Mutating a minibinder against an endonuclease/exonuclease/phosphatase family protein

The starting design is a 63-residue minibinder that lays two strands and a helix against an endonuclease/exonuclease/phosphatase family protein from Alphaproteobacteria.

Target sequence: MAQVTEAAPDVLLLTHVDFDAGGAALSALAALLAEGGAAYPHRLALLPNTGMATGRDLDGDGRLGGARDAQGYGRFAGQGGMALLSRWPLTVARDLSELLWRDLPQSRIAADDPGHDLQRLSSTGHWVVTLDAPEGPLTLLAFAATPPVFDGPEDRNGRRNADELRLWSLWMEGGFDGGGGAFRADGQCQS

Starting design: MIRILVLTDDEDPIGKVPLVKNPKGKKPFTIYLADGSEPKTFDNIDEAIEFLDELSKKALEKR

Modelled complex:
């Protein structure tokens, strides 16, 4: 609270915050910040992949429904997501969070990965957000990738982290359209 | 001048940073770090991604 009001940022990105479909927690935070003199009338939180059940034993422990068996690490749907608070209008230009890992060009998912047919690439989410800033539009690329902590000879976490980072390269260079028609970054398809 | 603050209670912030493109900037790609250090700017997306990859490698070496 005091850190936000003293810094007076134009945009606040929250990570590792639980998703609330009604947005009550985010609205309450915004109200508290406004009482402290930091007004953020524009807010965004989308359903994260964290805690989203797959019904698959992804870590090989013989159980289903563990935190490591979710699309992104989490014990319940929405645990540890992302949220934005902004002084400026926000528009979601693209939500890439549903992209399957196998569908990323040159995907590093192992061919024998237990979730090969259903694993989403994003551990939390990949949001392309347009900020309508006073000096012109800005593109904010919000994400929270899996930590690349070594997890065995196949190094699944490292492969996933690398591909989560590479998604932004592909998106911004225009070689990847997120699973629908082709376009390039900076509006290649607009003329 | 845009100011973005990242707030998290995650003790492992690797790969958890916003990347911003400002097409009017001399170096249009900016990474805002969760530890509150000065933002880093880059000429292109590939340099920004390489920086994030190197940051992850350094964080792993400290574990």
């Amino acid at each position: 609270m005091a850190q936000v009001t003293e810094a007076a940022p134009d945009v606040l990105l929250l990570t590792h915050v639980d998703f609330d479909a009604g947005g009550a927690a985010l609205s309450a935070l915004a109200a508290l910040l406004a009482e402290g003199g930091a007004a953020y009338p524009h807010r965004l939180a989308l359903l994260p992949n964290t805690g989203m059940a797959t019904g698959r034993d992804l870590d090989g422990d013989g159980r289903l429904g563990g935190a490591r068996d979710a699309q992104g690490y989490g014990r319940f749907a929405g645990q540890g997501g992302m949220a934005l608070l902004s002084r400026w209008p926000l528009t979601v230009a693209r939500d890439l969070s549903e992209l399957l890992w196998r569908d990323l060009p040159q995907s590093r998912i192992a061919a024998d990965d237990p979730g090969h047919d259903l694993q989403r690439l994003s551990s939390t989410g990949h949001w392309v957000v347009t900020l309508d800033a006073p000096e012109g539009p800005l593109t904010l690329l919000a994400f929270a990738a899996t930590p690349p902590v070594f997890d065995g000879p196949e190094d699944r976490n490292g492969r996933r982290n690398a591909d989560e980072l590479r998604l932004w390269s592909l998106w911004m260079e225009g070689g990847f359209d997120g699973g629908g028609g082709a376009f390039r970054a900076d509006g290649q398809c607009q003329s | 001048m845009i100011r973005i603050l990242v707030l998290t209670d995650d003790e492992d912030p690797i790969g958890k940073v916003p990347l911003v493109k400002n097409p009017k900037g001399k170096k249009p790609f900016t990474i805002y770090l969760a530890d509150g250090s000065e933002p880093k700017t880059f000429d292109n997306i590939d340099e920004a991604i390489e920086f994030l990859d190197e940051l992850s490698k350094k964080a792993l070496e400290k574990r």

The binder's first strand pairs through its backbone with target residues Asp10 to Thr15, and its second strand pairs with target Thr139 and Leu141. Its helix rests on target Leu165, Trp168 and Met172 and reaches the target loop at Pro148. All structures and binding changes here are computed, and none has been confirmed by measurement. Each variant mutates the binder and is compared with the working design, the best so far.

With Lys21→Ser, the binder is predicted to grip the target worse. The backbone hydrogen bond to target Thr139 survives, but serine loses the contact that lysine's long aliphatic stem makes with target Met172, a plausible source of the cost. Binder Asp12 also leaves target Pro147.

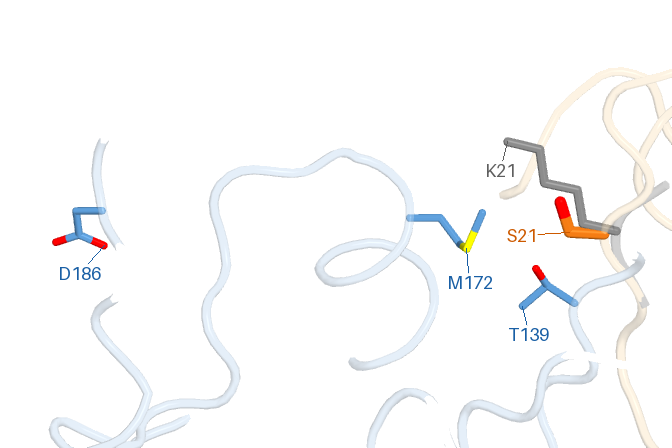
Lys21→Ser near target Thr139 and Met172, with the old side chain gray, the new one orange and target residues blue. Here and below, any dashes link polar atoms that lie close in one sampled model; the text follows the consensus of the predictions, so the two can differ.

For Ile4→Val, the predicted binding verdict is neutral. Both β-branched side chains pack against target Val11, so isoleucine's extra carbon seems dispensable. The starting design remains the working design.

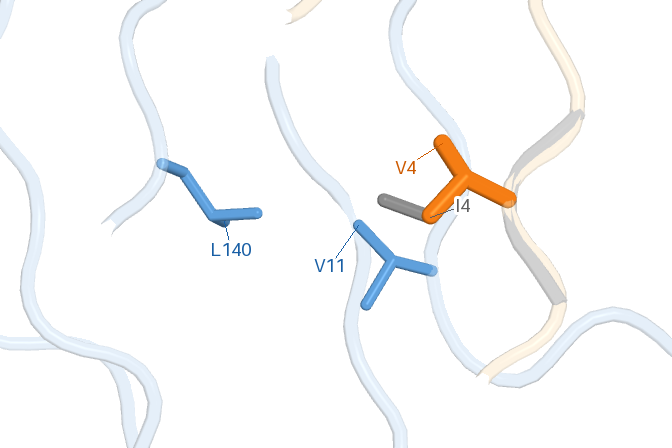
Ile4→Val near target Val11 and Leu140.

In a word, the prediction for Leu7→Ile, Ile14→Thr and Lys21→Asp together is worse. Binder Ile7 keeps its strand pairing and its contact with target Leu14 but loses target Val4 and Leu12. Binder Thr14 only grazes the target, and Asp21 still touches target Met172. Thinner hydrophobic packing may matter, though no single mutation can be blamed.

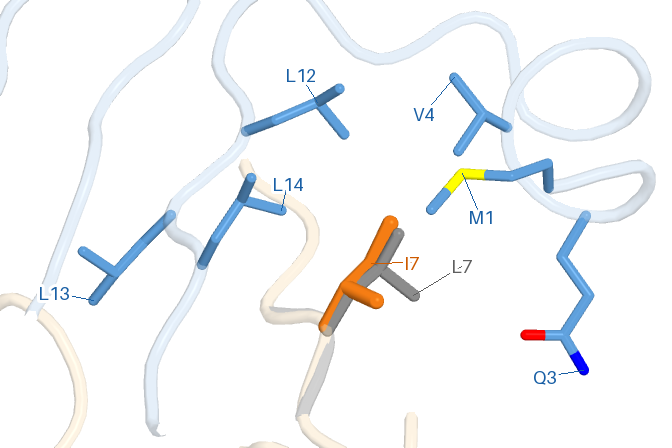
Leu7→Ile near target Val4, Leu12 and Leu14.

With Gly15→Leu, the modelled binder appears to bind just as tightly. The backbone bond to target Ala145 persists, and leucine picks up target Pro147 while binder Asp12 lets go of it, possibly an even trade. The mutation is not kept.

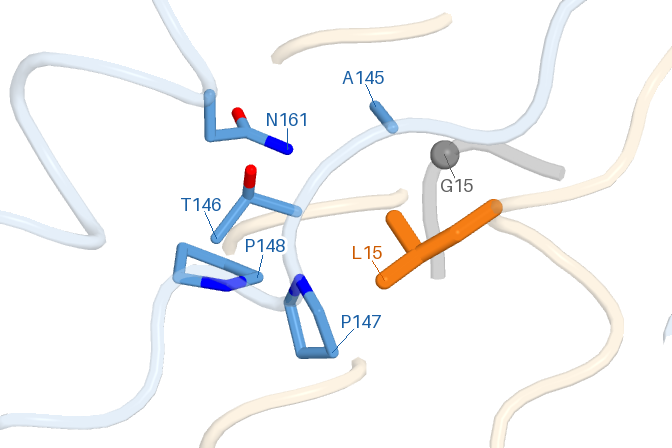
Gly15→Leu near target Ala145 and Pro147.

Val20→Leu is expected to leave the grip about the same. The longer side chain reaches target Leu138 as well as Leu140, but binder Leu7 loses target Val4 and binder Asp12 loses target Pro147. Valine stays.

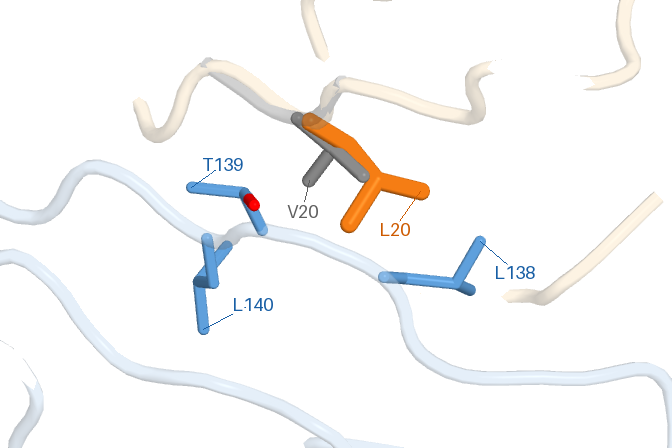
Val20→Leu near target Leu138 and Leu140.

Looking at Leu7→Lys, Gly15→Thr and Ala59→Leu together, the computed verdict is unfavorable. Binder Lys7 hydrogen-bonds to target Gln3 but gives up target Val4 and Leu12. Binder Thr15 keeps the backbone bond to target Ala145, and binder Leu59 gains target Pro148. A charge may suit the hydrophobic patch poorly, but this variant does not isolate it.

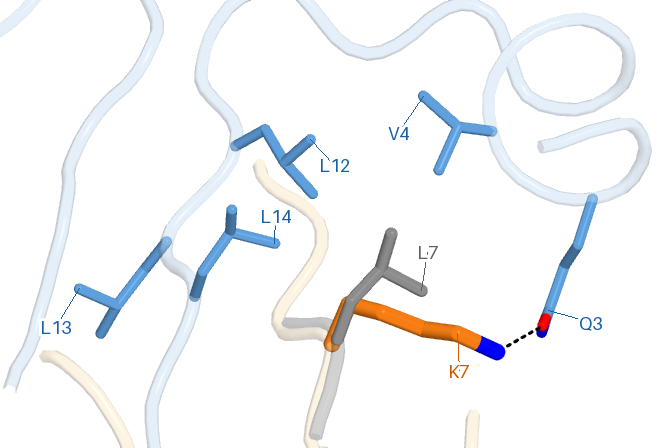
Leu7→Lys near target Gln3, Val4 and Leu12.

Summed up in a word, the prediction for Asp46→Val is worse. Aspartate sits near the like charge of target Glu173 but hydrogen-bonds to target Ser169. Valine removes both features and only brushes Glu173, suggesting that the bond is worth more than the repulsion costs.

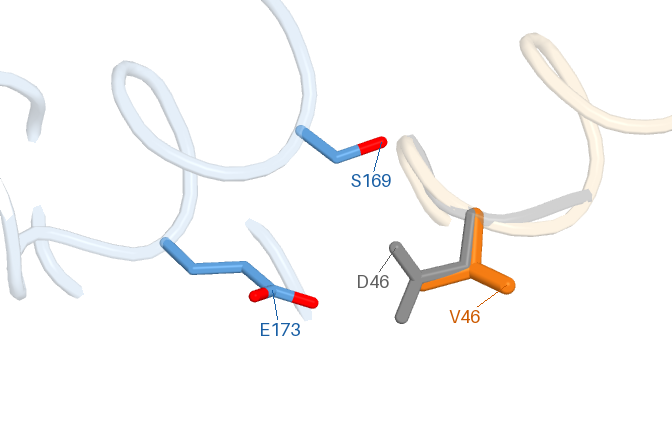
Asp46→Val near target Ser169 and Glu173.

With Leu19→Ala, Ile49→Met and Leu60→Ala, the binder is predicted to bind far less tightly. The original side chains cover target Leu141, Leu165, Trp168, Pro148 and Val149. The variant cannot be placed reliably on the target, so its contacts offer no explanation.

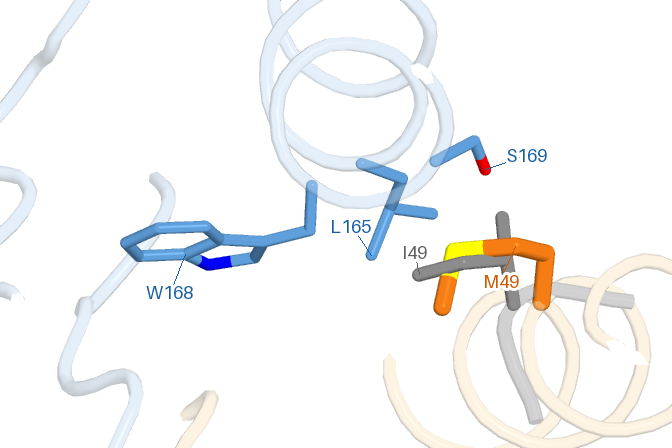
Ile49→Met near target Leu165, Trp168 and Ser169.

With Leu5→Val, Asp12→Ala and Ile49→Asn, the predicted grip is far worse. Again no dependable binding arrangement emerges. Shortening binder Leu5, which lies against target Val4, Pro9 and Leu12, and making binder position 49 polar could both remove hydrophobic cover, but their effects cannot be separated.

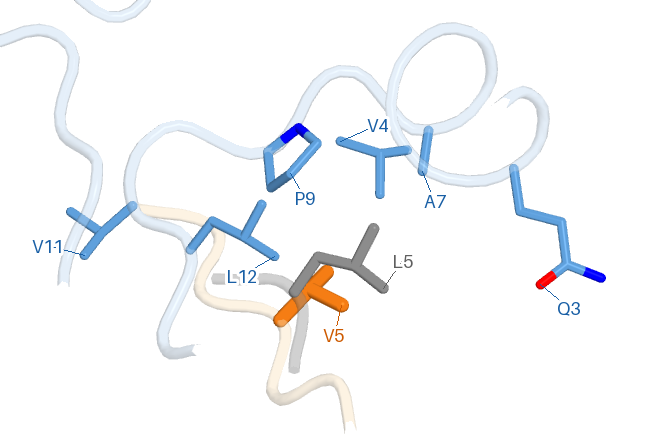
Leu5→Val near target Val4, Pro9 and Leu12.

For Asp12→Tyr, Lys16→His and Leu60→Lys together, the predicted verdict is favorable. Where aspartate touches only target Pro147, the tyrosine ring also covers target Val149 and Phe150. Binder His16 retains target Ala144 and adds packing and a hydrogen bond with target Thr15. Binder Lys60 trades target Pro148 and Val149 for a salt bridge to target Asp155. Any of these could contribute, and the gain comes despite losing the backbone bond from binder Gly15 to target Ala145. All three mutations enter the working design.

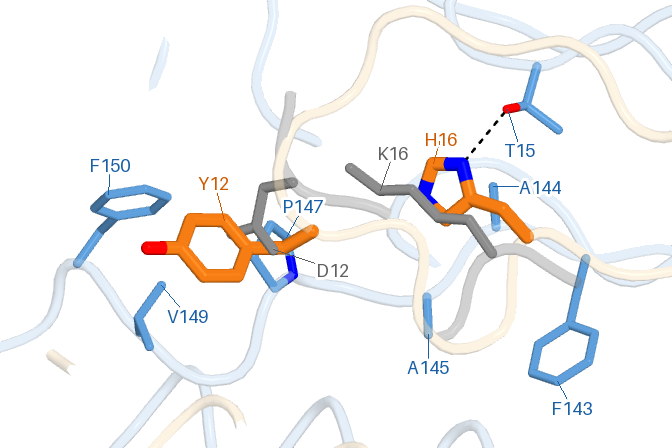
Lys16→His and Asp12→Tyr near target Thr15, Ala144, Pro147, Val149 and Phe150.

The short answer for Asp10→His, Leu52→Asn and Ala59→Leu is a far worse prediction. Binder His10 still touches target His16, and binder Leu59 finds no steady partner. Binder Asn52 still meets target Leu165, though a polar amide probably suits it less well. Hydrogen bonds also vanish from binder His16 to target Thr15 and from binder Ser56 to target Asn161, so the cause may be shared.

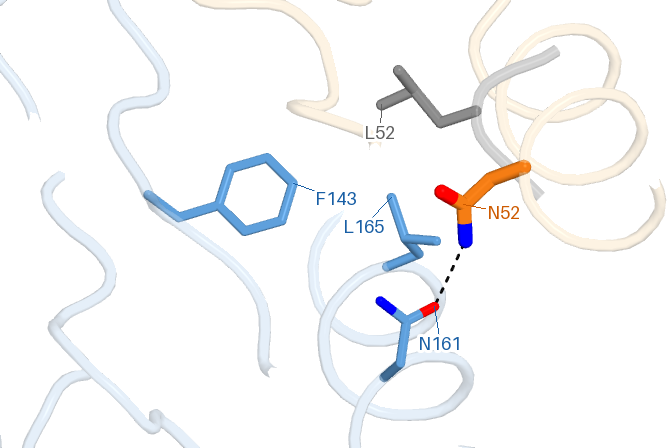
Leu52→Asn near target Phe143, Asn161 and Leu165.

With Ile4→Val, now on the updated working design, the binder appears just as tightly bound in the model. Packing on target Val11 again survives, although binder Ile2 slips off target Asp10 and Leu131. Isoleucine stays.

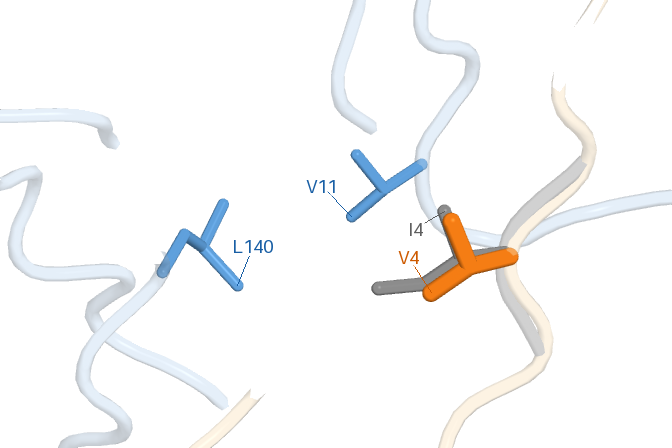
Ile4→Val near target Val11 and Leu140.

With Val17→Leu, Pro23→Leu and Ile49→His, the binder is expected to grip far worse. Binder positions 17 and 23 skim the target both before and after. Binder His49 keeps target Leu165 but exchanges target Trp168 for Arg166, and binder Ile2 and Val20 lose some packing. Position 49 is a reasonable suspect, though it does not change alone.

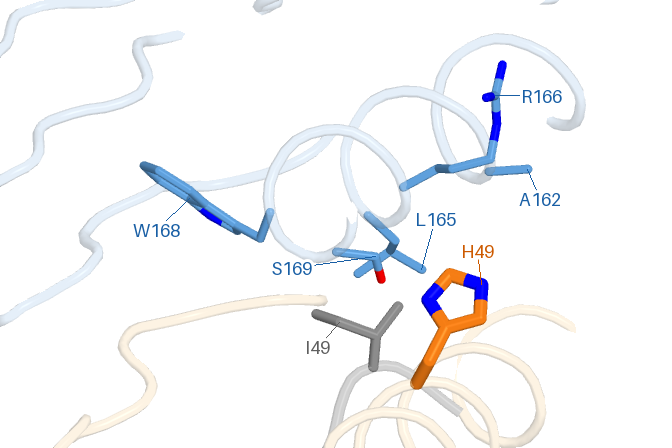
Ile49→His near target Leu165, Arg166 and Trp168.

For Ile49→Asp alone, the computed verdict is strongly unfavorable. Aspartate hydrogen-bonds to target Ser169 but abandons target Leu165 and Trp168, and binder Ile45 loses Trp168 too. A carboxylate is evidently a poor cover for this hydrophobic surface. Every variant that replaces Ile49 fares far worse in prediction, even the one with methionine, but only this one isolates the position.

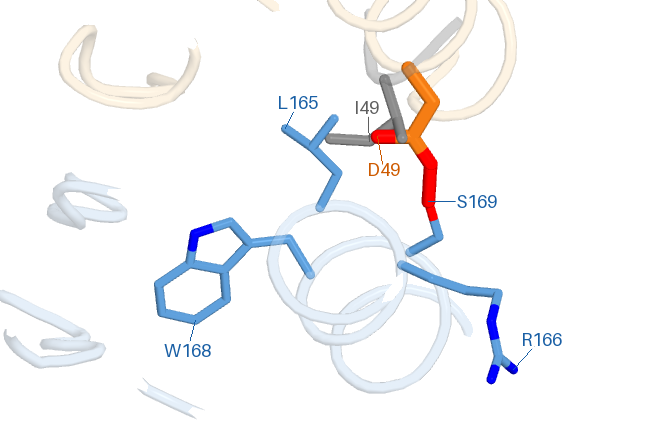
Ile49→Asp near target Leu165, Trp168 and Ser169.

In a word, Leu5→Met is predicted to be neutral. Methionine preserves the strand pairing and the packing on target Val4, Pro9 and Leu12, losing only target Gln3. Binder Gly15 regains its bond to target Ala145. A similarly sized hydrophobic residue seems to serve equally well, and leucine stays.

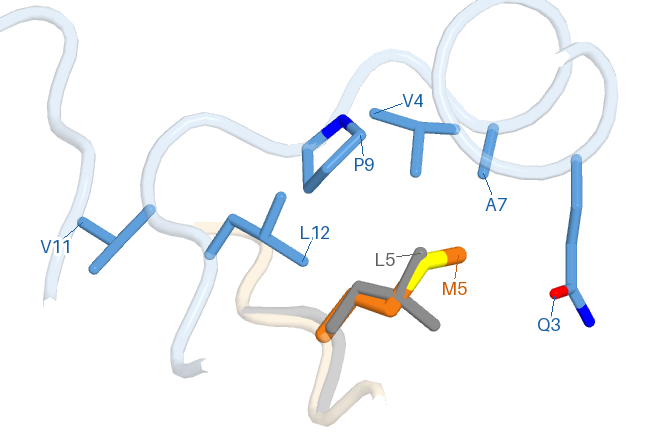
Leu5→Met near target Val4, Pro9 and Leu12.

With Leu19→Ile, the modelled binder appears to bind more tightly. Isoleucine keeps the backbone bonding and packing with target Leu141 and adds target Phe143 and Trp168, while the bond from binder Gly15 to target Ala145 returns. Its β-branched shape favors strands and probably fits these aromatic neighbors better. Ile19 joins the working design.

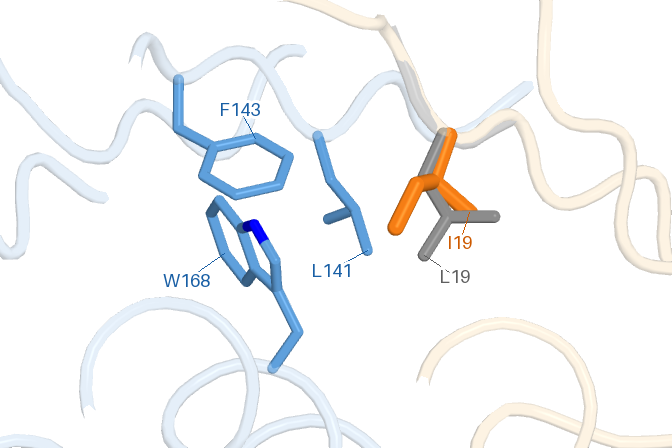
Leu19→Ile near target Leu141, Phe143 and Trp168.

With Pro18→Ile, the binder is predicted to grip far better. The side chain keeps target Leu140 and loses target Leu13, so its own contacts do not explain the gain. Nearby, binder Val17 forms a backbone hydrogen bond with target Phe143, binder Ile14 packs on target Pro148, and binder Val20 regains target Leu140. Proline lacks an amide hydrogen and constrains the backbone, so replacing it probably lets the strand pair more regularly. Ile18 is kept.

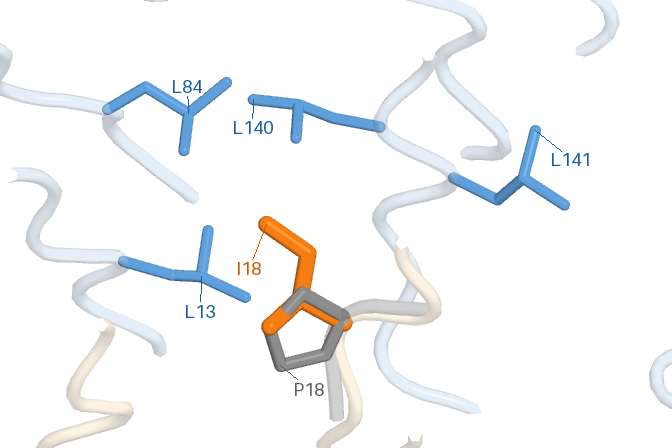
Pro18→Ile near target Leu13, Leu140 and Leu141.

The best design overall carries Asp12→Tyr, Lys16→His, Pro18→Ile, Leu19→Ile and Leu60→Lys. It is predicted to bind far better than the starting design, with a confidently modelled interface.

Final design: MIRILVLTDDEYPIGHVIIVKNPKGKKPFTIYLADGSEPKTFDNIDEAIEFLDELSKKAKEKR

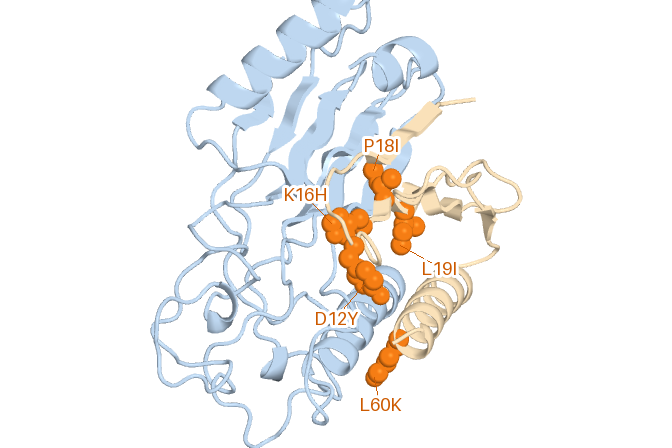
The final complex, with the target pale blue, the binder pale orange and side chains that differ from the start as orange spheres.

The predictions favor a binder that pairs with both target stretches, Asp10 to Thr15 and Thr139 to Ala145. Its second strand does best with isoleucine at positions 18 and 19 and a long side chain at 21 beside target Met172. Its helix benefits from Ile49 over target Leu165 and Trp168, and from Asp46 bonded to target Ser169. As a set, the predictions also favor an aromatic ring at binder position 12 against target Val149 and Phe150, histidine at 16 beside target Thr15, and a positive charge at 60 facing target Asp155.

Binder positions 4, 5 and 20 tolerate the conservative hydrophobic swaps tried, and 15 accepts leucine, all without predicted gain. Leucine remains the safer choice at 7 and 52, though that evidence comes only from combined mutations. The predictions argue against serine at binder position 21, valine at 46, proline at 18 and, above all, aspartate at 49.